# Side-chain preferences of a minibinder against a UPF0175 family protein

The surface that the binder covered on its target, a UPF0175 family protein, was largely helical and hydrophobic. It included a loop bearing two adjacent tyrosines, several acidic side chains and part of a helix near the C-terminus. The binder was a helical minibinder of 83 residues.

Target sequence: MFALPAVVEKEIKALIKHGYYSSIDEVAKDAFRTLLYVKPDLRSSAAIELYKEGEISLSKAAEMIGVSTIEFKDILADRGITRSVESRSREELRHGVEMIKKMRE

Starting binder sequence: SDSYAEFDALSKPQAIFVALIALIMLRRIVDRIEKGRSKNKKEEKKVARKSLAILERLLKKYPEDIRGFYELGKVQAEKILNN

Predicted starting complex, target first:
Amino acid sequence: MFALPAVVEKEIKALIKHGYYSSIDEVAKDAFRTLLYVKPDLRSSAAIELYKEGEISLSKAAEMIGVSTIEFKDILADRGITRSVESRSREELRHGVEMIKKMRE
Amino acid sequence: SDSYAEFDALSKPQAIFVALIALIMLRRIVDRIEKGRSKNKKEEKKVARKSLAILERLLKKYPEDIRGFYELGKVQAEKILNN
Repeated sequence: MFALPAVVEKEIKALIKHGYYSSIDEVAKDAFRTLLYVKPDLRSSAAIELYKEGEISLSKAAEMIGVSTIEFKDILADRGITRSVESRSREELRHGVEMIKKMRE
Repeated sequence: SDSYAEFDALSKPQAIFVALIALIMLRRIVDRIEKGRSKNKKEEKKVARKSLAILERLLKKYPEDIRGFYELGKVQAEKILNN
């Protein structure tokens, strides 16, 4: 179940109607931007995942989260042992995107 | 009237995202007020009251996860309601 509560949907539509946002896409962008600022571990999760998939280098991943390459290697070793808060932050983002997509339907 | 069922169905990540939505709506209104571009104070206050109510409901279910959103949202909502 990924639909936004009806009350929330109504409030978003009211703000669009009155010009505070131009579209639901602008609301989603604002939410995504704010989520990344509020959840800095989401930025770390993204860097780690892109590195593991070969999309970015070790040094680029370390740069993205503001640590040295030595520190990044330590983070990778630590992350390999336990589920982390970063996994929950990515899940939160995925759920939020799904909720907004359902509103568009 | 019975929107409690919708909030009871939310997972923790979903509730956090809904709280985020409430917070960004409040912030967008405050930004308009501060820039002297508020044109519909009645509608702004209506949205502020509902957004704050949403945060209060989510806080009851997930207090540790929602408290930060609630505290920030309350400050923003009070700015709107006192405008």

All structures and binding outcomes described here were computed predictions, and none was measured experimentally.

Helix 2 of the starting binder made most of the contacts, running from target Glu92 and Met99, past Leu35 and Ile12, to Tyr20 and Tyr21. Helix 1 met target Pro5, while helix 3 lay along target Val7, Glu11, Leu15 and His18. Each variant was compared with the parent sequence, meaning the best design up to that point. All mutations were in the binder.

## The tyrosine loop

The first variant combined Arg28→Ile and Glu44→Met. Arg28, in helix 2, had rested against target Tyr20 and Tyr21, hydrogen-bonded to the Tyr20 backbone and formed salt bridges with target Glu26 and Asp30. Glu44, in helix 3, had also touched Tyr20 and hydrogen-bonded to it. The variant scored below the parent sequence and was dropped. It could not be placed reliably on the target, so its contacts were unknown. Losing polar bonds around the loop was a plausible cause, although neither mutation could be blamed individually.

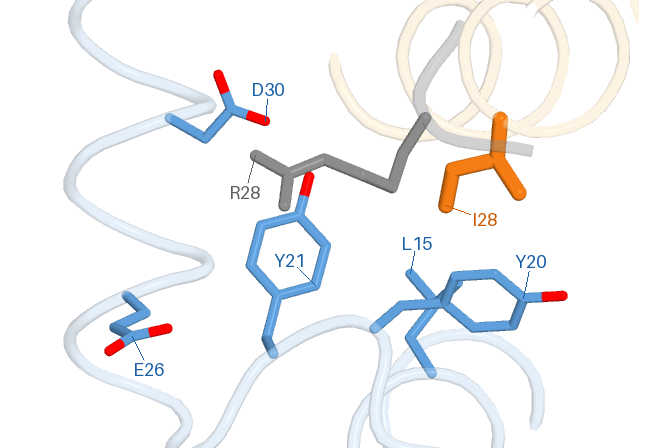
Arg28→Ile is shown with the old side chain in gray, the new one in orange and target Leu15, Tyr20, Tyr21, Glu26 and Asp30 in blue. Dashes in these pictures mark polar contacts in a single prediction; the text follows the consensus of the predictions, so the two can differ.

Asn40→Thr altered a binder loop residue that had only grazed target His18 and Tyr20. Predicted binding was essentially unchanged, and asparagine stayed. Threonine settled against His18, but this peripheral contact apparently added little.

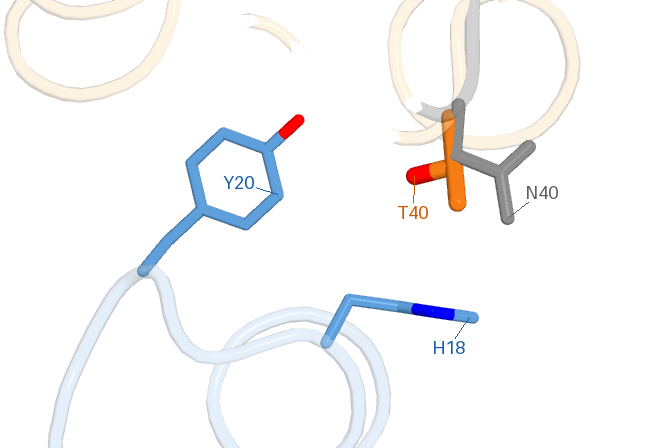
Asn40→Thr is shown beside target His18 and Tyr20, with the old binder overlaid on the new pose.

In helix 2, Arg32→Phe replaced a side chain that had lain against target Tyr20 and hydrogen-bonded to the backbone of target Gly19. The mutation was predicted to strengthen binding and was carried forward. Phenylalanine kept the Tyr20 contact without the hydrogen bond, and binder Lys39 gained contacts with Gly19 and Tyr20. Binder Arg28 lost its salt bridge to target Asp30. An aromatic neighbor probably suited the tyrosine well enough to outweigh the polar losses.

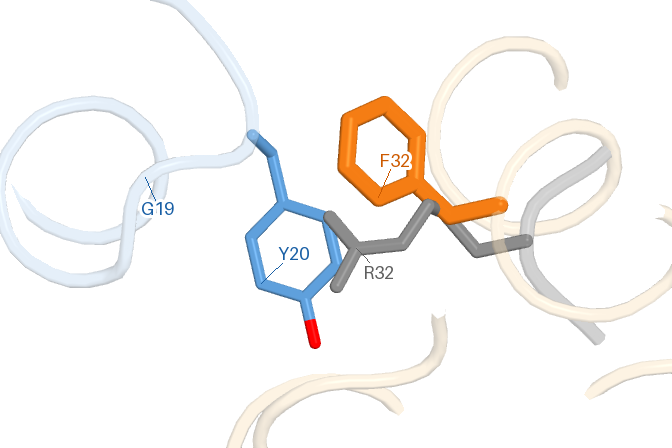
Arg32→Phe is shown with target Gly19 and Tyr20.

## The hydrophobic center and its acidic border

Ile21→Met and Arg27→His were introduced together in helix 2. Ile21 had contacted target Val8, Ile12 and Ile100, and Arg27 had hydrogen-bonded to target Thr34. The pair was predicted to weaken binding and was not kept. Met21 retained only Val8, His27 had no stable partner, and binder Ile24 lost contact with target Asp30. Branched isoleucine may have filled the hydrophobic patch better than methionine, but the effects of the two mutations were not separated.

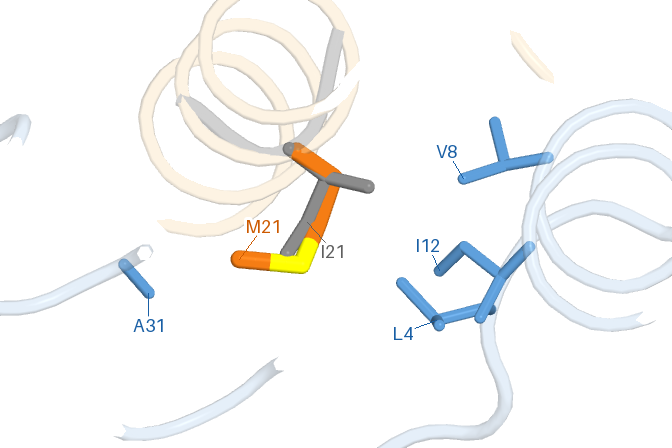
Ile21→Met is shown among target Leu4, Val8, Ile12 and Ala31, with the old binder overlaid on the new pose.

Lys46→Arg changed a helix 3 residue that had scarcely reached target Glu11. This variant scored above the parent sequence and replaced it. Arg46 formed a salt bridge with Glu11, despite the nearby positive charge of target Lys10, while binder Lys50 lost its own bridge to Glu11. Binder Phe7 shifted from target Val8 to Val7, and binder Ile54 picked up Val8. The longer reach and broad charged tip of arginine probably helped it engage the glutamate from this position.

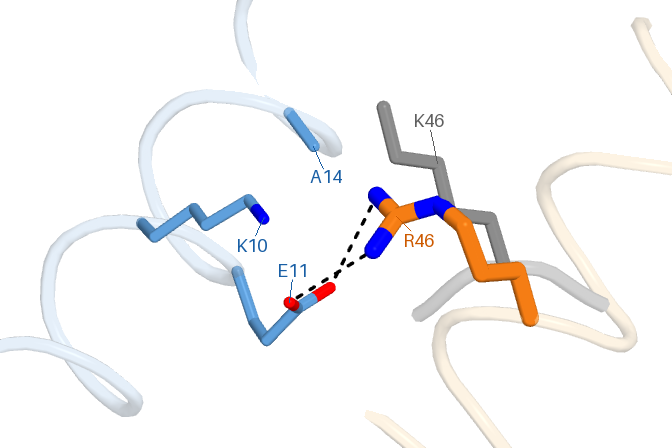
Lys46→Arg is shown with target Lys10, Glu11 and Ala14.

The next variant paired Arg28→Lys with Lys50→Arg. Arg28 had contacted both tyrosines of the target loop, with a hydrogen bond to the Tyr20 backbone and a salt bridge to target Glu26. Lys50, in helix 3, had leaned on target Glu11. Together the mutations scored below the parent sequence and were discarded. Lys28 touched only Tyr21, Arg50 stayed against Glu11 without a salt bridge, and binder Ile54 lost target Val8. Both mutations preserved charge, which suggested that side-chain shape or hydrogen bonding was responsible.

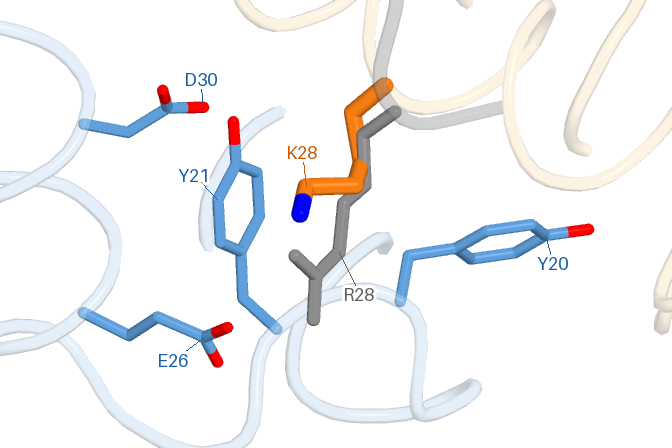
Arg28→Lys, from the double variant, is shown with target Tyr20, Tyr21, Glu26 and Asp30.

Arg28→Lys was then made alone, replacing the same arginine between the target tyrosines and Glu26. It scored about level with the parent sequence, which kept arginine. Lysine lost the hydrogen bond and salt bridge but here touched both tyrosines. Those polar bonds therefore seemed dispensable, and the preceding decline probably arose from Lys50→Arg or from the combination.

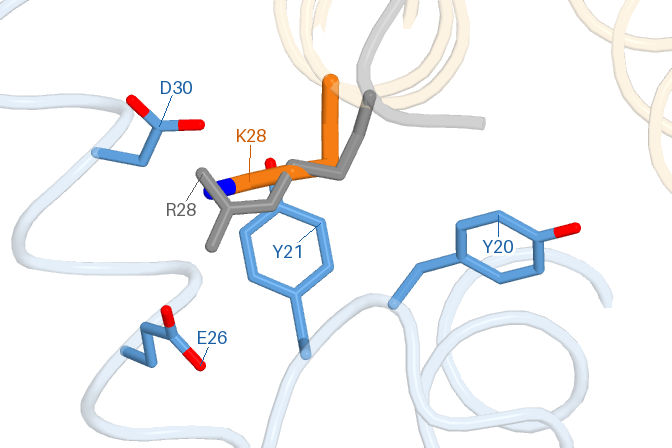
Arg28→Lys alone is shown with target Tyr20, Tyr21, Glu26 and Asp30.

Midway along helix 2, Ile24→Ala shortened a side chain that had sat against target Asp30, Ala31 and Thr34, while its backbone hydrogen-bonded to target Tyr21. Binding was predicted to strengthen, and alanine entered the parent sequence. Ala24 kept the hydrogen bond and the Asp30 contact. Binder Lys12, Pro13 and Ile16 reached target Glu49, Glu53 and Ala46, respectively, whereas binder Phe17, Val18 and Ile21 lost target Ile100, Pro5 and Val8. These widespread changes suggested that a small side chain let the helix settle differently against the target.

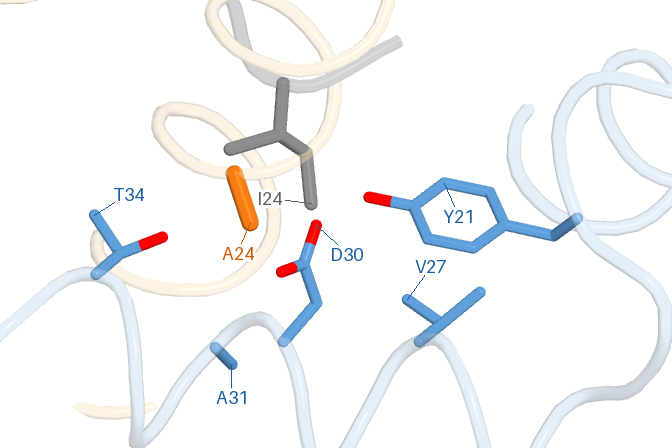
Ile24→Ala is shown with target Tyr21, Val27, Asp30, Ala31 and Thr34.

## The edges at target His18 and Pro5

Glu43→Val removed a charge from helix 3, where glutamate had rested on target His18. It made no appreciable difference to predicted binding and was not retained. Valine also touched His18, so that contact apparently did not need an acid. Binder Leu10 and Ile16 lost their respective contacts with target Pro5 and Ala46.

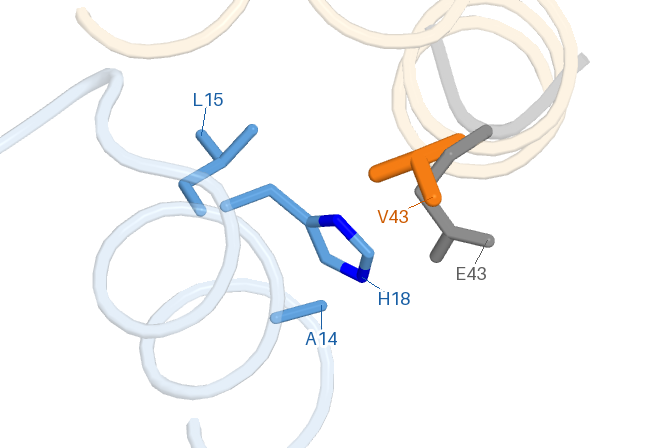
Glu43→Val is shown near target Ala14, Leu15 and His18, with the old binder overlaid on the new pose.

In helix 1, Glu6→Ser replaced a residue that had contacted target Pro5 and hydrogen-bonded to the backbone of target Ala6. The variant scored much like the parent sequence, and glutamate remained. Serine only brushed Pro5, while binder Ile16 gained target Leu50. The hydrogen bond may have been worth little because water competes for such bonds at an interface edge.

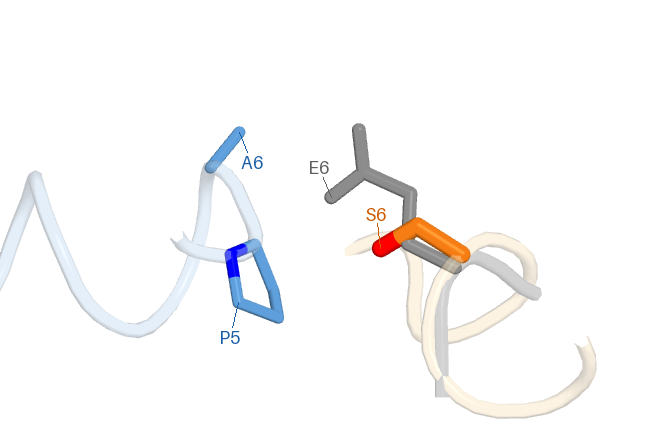
Glu6→Ser is shown with target Pro5 and Ala6.

## The helical faces around target Ala31 and Leu15

Leu20→Ala and Ile29→Met were combined in helix 2, where Leu20 had touched target Ala31 and Leu35, and Ile29 had touched target Leu15. The variant scored above the parent sequence, and both mutations were carried forward. Ala20 kept Leu35, binder Phe17 gained Ala31, and Met29 spanned target Leu15 and Tyr20. The contacts with target Ala46, Glu49 and Glu53 disappeared. Alanine may have made room for Phe17 while methionine extended toward the tyrosine loop, but neither mutation was tested alone.

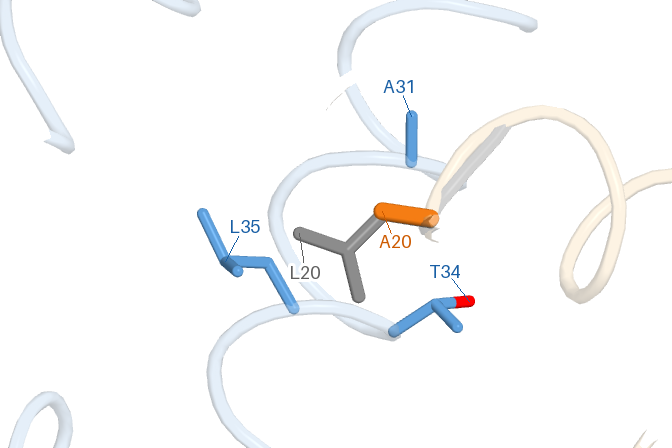
Leu20→Ala is shown near target Ala31, Thr34 and Leu35, with the old binder overlaid on the new pose.

Ala24→Leu enlarged the residue that had touched target Asp30 and made a backbone hydrogen bond to target Tyr21. It was predicted to weaken binding, so alanine stayed. Leucine contacted target Tyr21, Val27, Asp30 and Ala31 but lost the hydrogen bond. Binder Phe7, Phe17 and Val18 also gained target Val8, Phe32 and Pro5, respectively. Alanine had now scored above both isoleucine and leucine, which suggested that bulk here hindered the seating of the helix even as it added contacts.

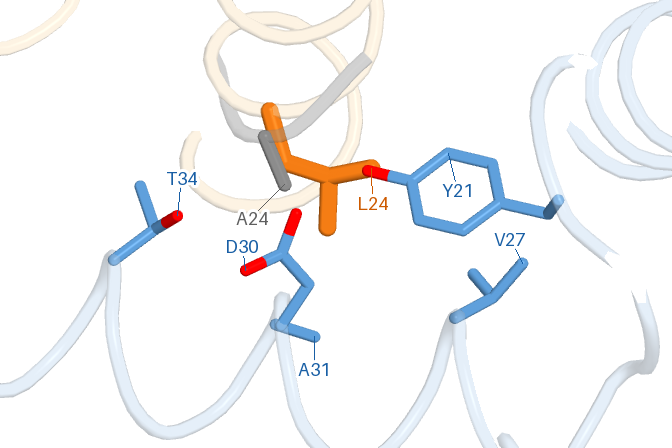
Ala24→Leu is shown with target Tyr21, Val27, Asp30, Ala31 and Thr34.

Glu43→Val was repeated in the updated parent sequence, where glutamate still lay against target His18. Predicted binding again held steady, and the mutation was left out. Valine preserved the contact, consistent with a tolerant edge position.

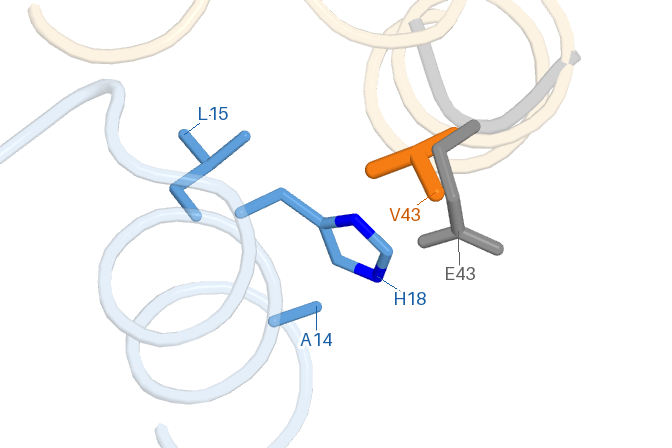
Glu43→Val is shown with target Ala14, Leu15 and His18.

## The target's C-terminal helix and its neighbors

Another variant joined Glu6→Met with Ile16→Tyr. Glu6 had contacted target Pro5 and hydrogen-bonded to the Ala6 backbone, while Ile16, early in helix 2, had made only glancing contact with target Leu35, Lys39 and Glu92. The pair scored on a par with the parent sequence and was not adopted. Met6 kept Pro5 without the hydrogen bond, Tyr16 lay against Leu35 and Lys39, and binder Leu10 lost Pro5. The gains and losses may have cancelled, or each may have been minor.

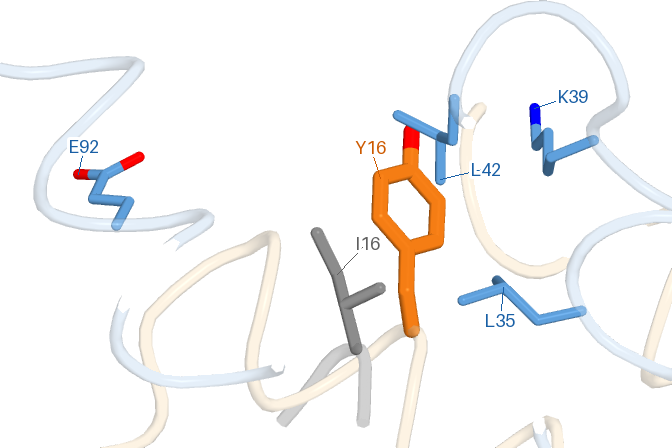
Ile16→Tyr is shown with target Leu35, Lys39, Leu42 and Glu92.

Phe17→Gln replaced a helix 2 ring that had nestled among target Ala31, Gly96, Met99 and Ile100. No clear change in binding was predicted, and phenylalanine was kept. Glutamine touched target His95 and Met99 and hydrogen-bonded to His95. Binder Val18 regained target Pro5, and binder Arg46 came near the like-charged target Lys10. The new hydrogen bond may have offset some of the lost hydrophobic contact.

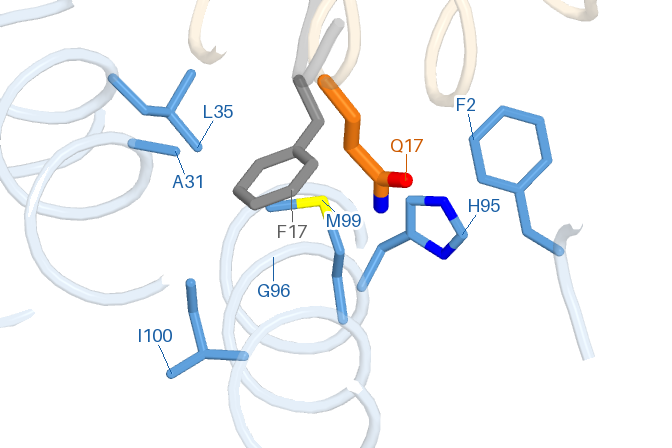
Phe17→Gln is shown among target residues including Ala31, His95, Gly96, Met99 and Ile100.

One turn earlier, Gln14→Glu placed a charge where glutamine had contacted target Phe2 and Met99. The variant roughly matched the parent sequence and was set aside. Glutamate held both contacts and added target His95, while binder Asp2 formed a salt bridge with target Lys10. The similar shapes of the two side chains probably mattered more than their difference in charge.

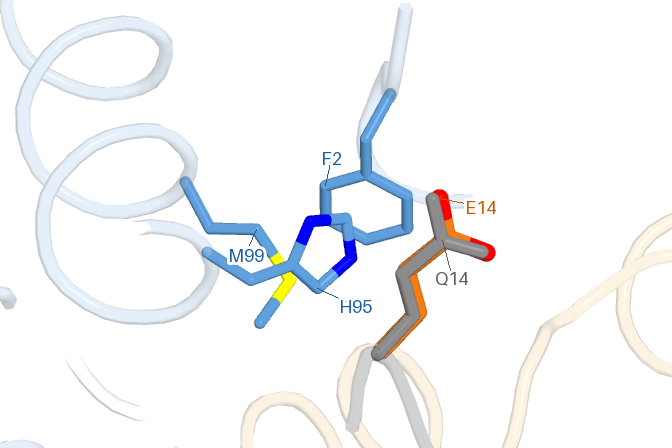
Gln14→Glu is shown with target Phe2, His95 and Met99.

## The flanks at target Tyr37, Met99 and Tyr20

Arg27→Met neutralized a helix 2 residue that had leaned on target Tyr37 in this parent sequence. Predicted binding stayed about the same, and arginine remained. Methionine only skimmed target Thr34, and binder Arg28 recovered its salt bridge with target Asp30. This tolerance hinted that Ile21→Met had been the costly partner of Arg27→His, although both the replacement and the parent sequence differed.

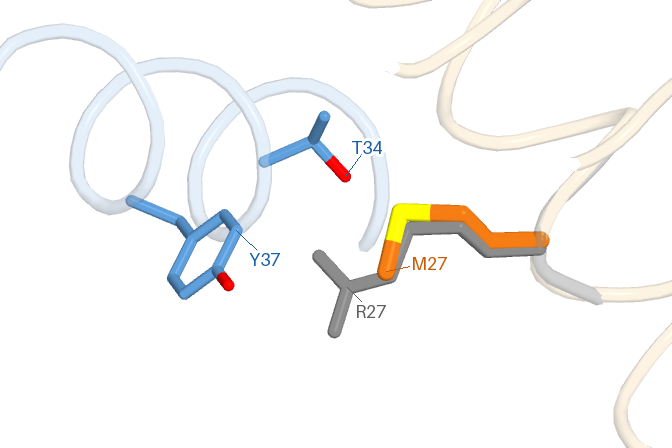
Arg27→Met is shown with target Thr34 and Tyr37.

Phe17→Thr put a short, branched side chain in place of the ring that had touched target Ala31, Gly96, Met99 and Ile100. It scored neither clearly above nor below the parent sequence and was not carried forward. Threonine retained only Met99, while binder Val18 and Ala24 gained target Pro5 and Ala31, respectively. As with glutamine, the ring appeared dispensable, perhaps because neighboring residues compensated.

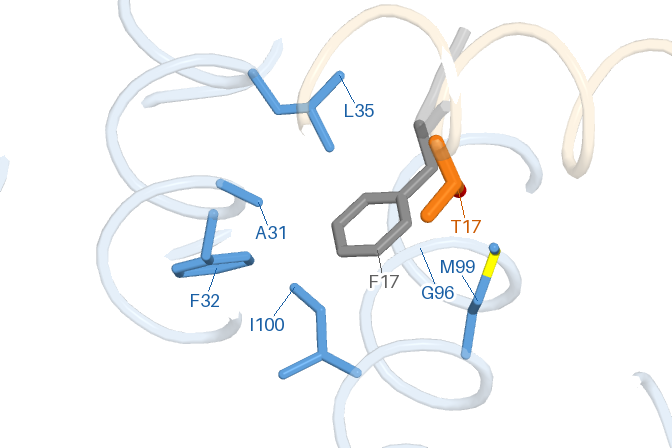
Phe17→Thr is shown with target Ala31, Phe32, Leu35, Gly96, Met99 and Ile100.

Glu44→Asp shortened the helix 3 acid that had both rested against target Tyr20 and hydrogen-bonded to it. The predicted effect on binding was negligible, and glutamate was kept. Aspartate preserved only the hydrogen bond. In the binder loop, Ser38 gained a hydrogen bond to Tyr20 as Lys39 and Asn40 lost their contacts with it. The tyrosine apparently accepted more than one arrangement of polar partners.

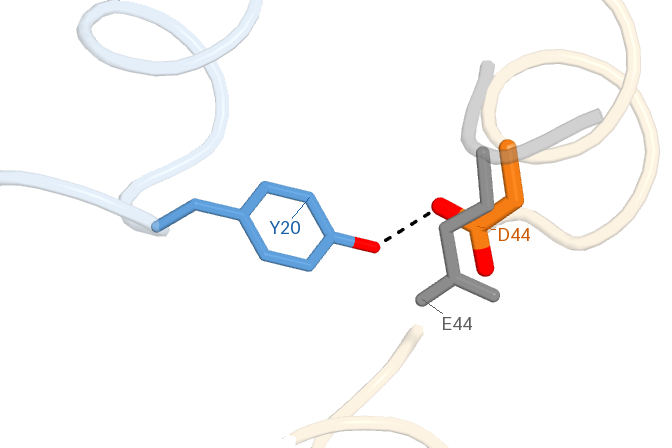
Glu44→Asp is shown with target Tyr20.

## The interface as a whole

The best design carried Leu20→Ala, Ile24→Ala, Ile29→Met, Arg32→Phe and Lys46→Arg. It scored far above the starting sequence, and its interface was predicted with confidence. Helix 4 also took part, with binder Asp65 forming a salt bridge to target Lys39, Phe69 contacting target Leu35, Val38 and Lys39, and Leu72 meeting target Tyr37.

Final binder sequence: SDSYAEFDALSKPQAIFVAAIALAMLRRMVDFIEKGRSKNKKEEKRVARKSLAILERLLKKYPEDIRGFYELGKVQAEKILNN

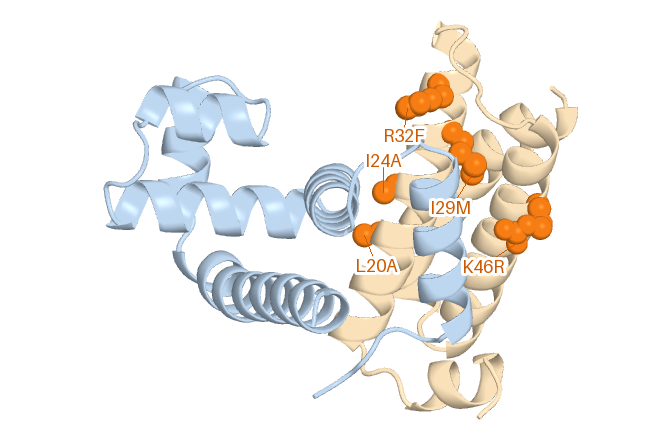
The final complex is shown with the target in pale blue, the binder in pale orange and the side chains that differ from the start as orange spheres.

The predictions favored a largely hydrophobic helix 2 with small residues facing target Asp30 to Leu35: alanine at binder position 24 and, on the evidence of a double variant, at 20. Toward target Tyr20 they favored larger side chains, with phenylalanine at 32 and, from that same double variant, methionine at 29. Arginine at 46 suited target Glu11. Isoleucine at 21, a long basic residue at 28 and an acid at 44 appeared worth preserving, while binder Met25, Val47 and Ile54 supplied hydrophobic contacts that went untested.

Binder positions 6, 14, 16, 17, 40 and 43 tolerated the replacements tried, as did 27 with methionine. The predictions argued against bulk at 24 and against three combinations: hydrophobic residues at both 28 and 44, Met21 with His27, and Lys28 with Arg50.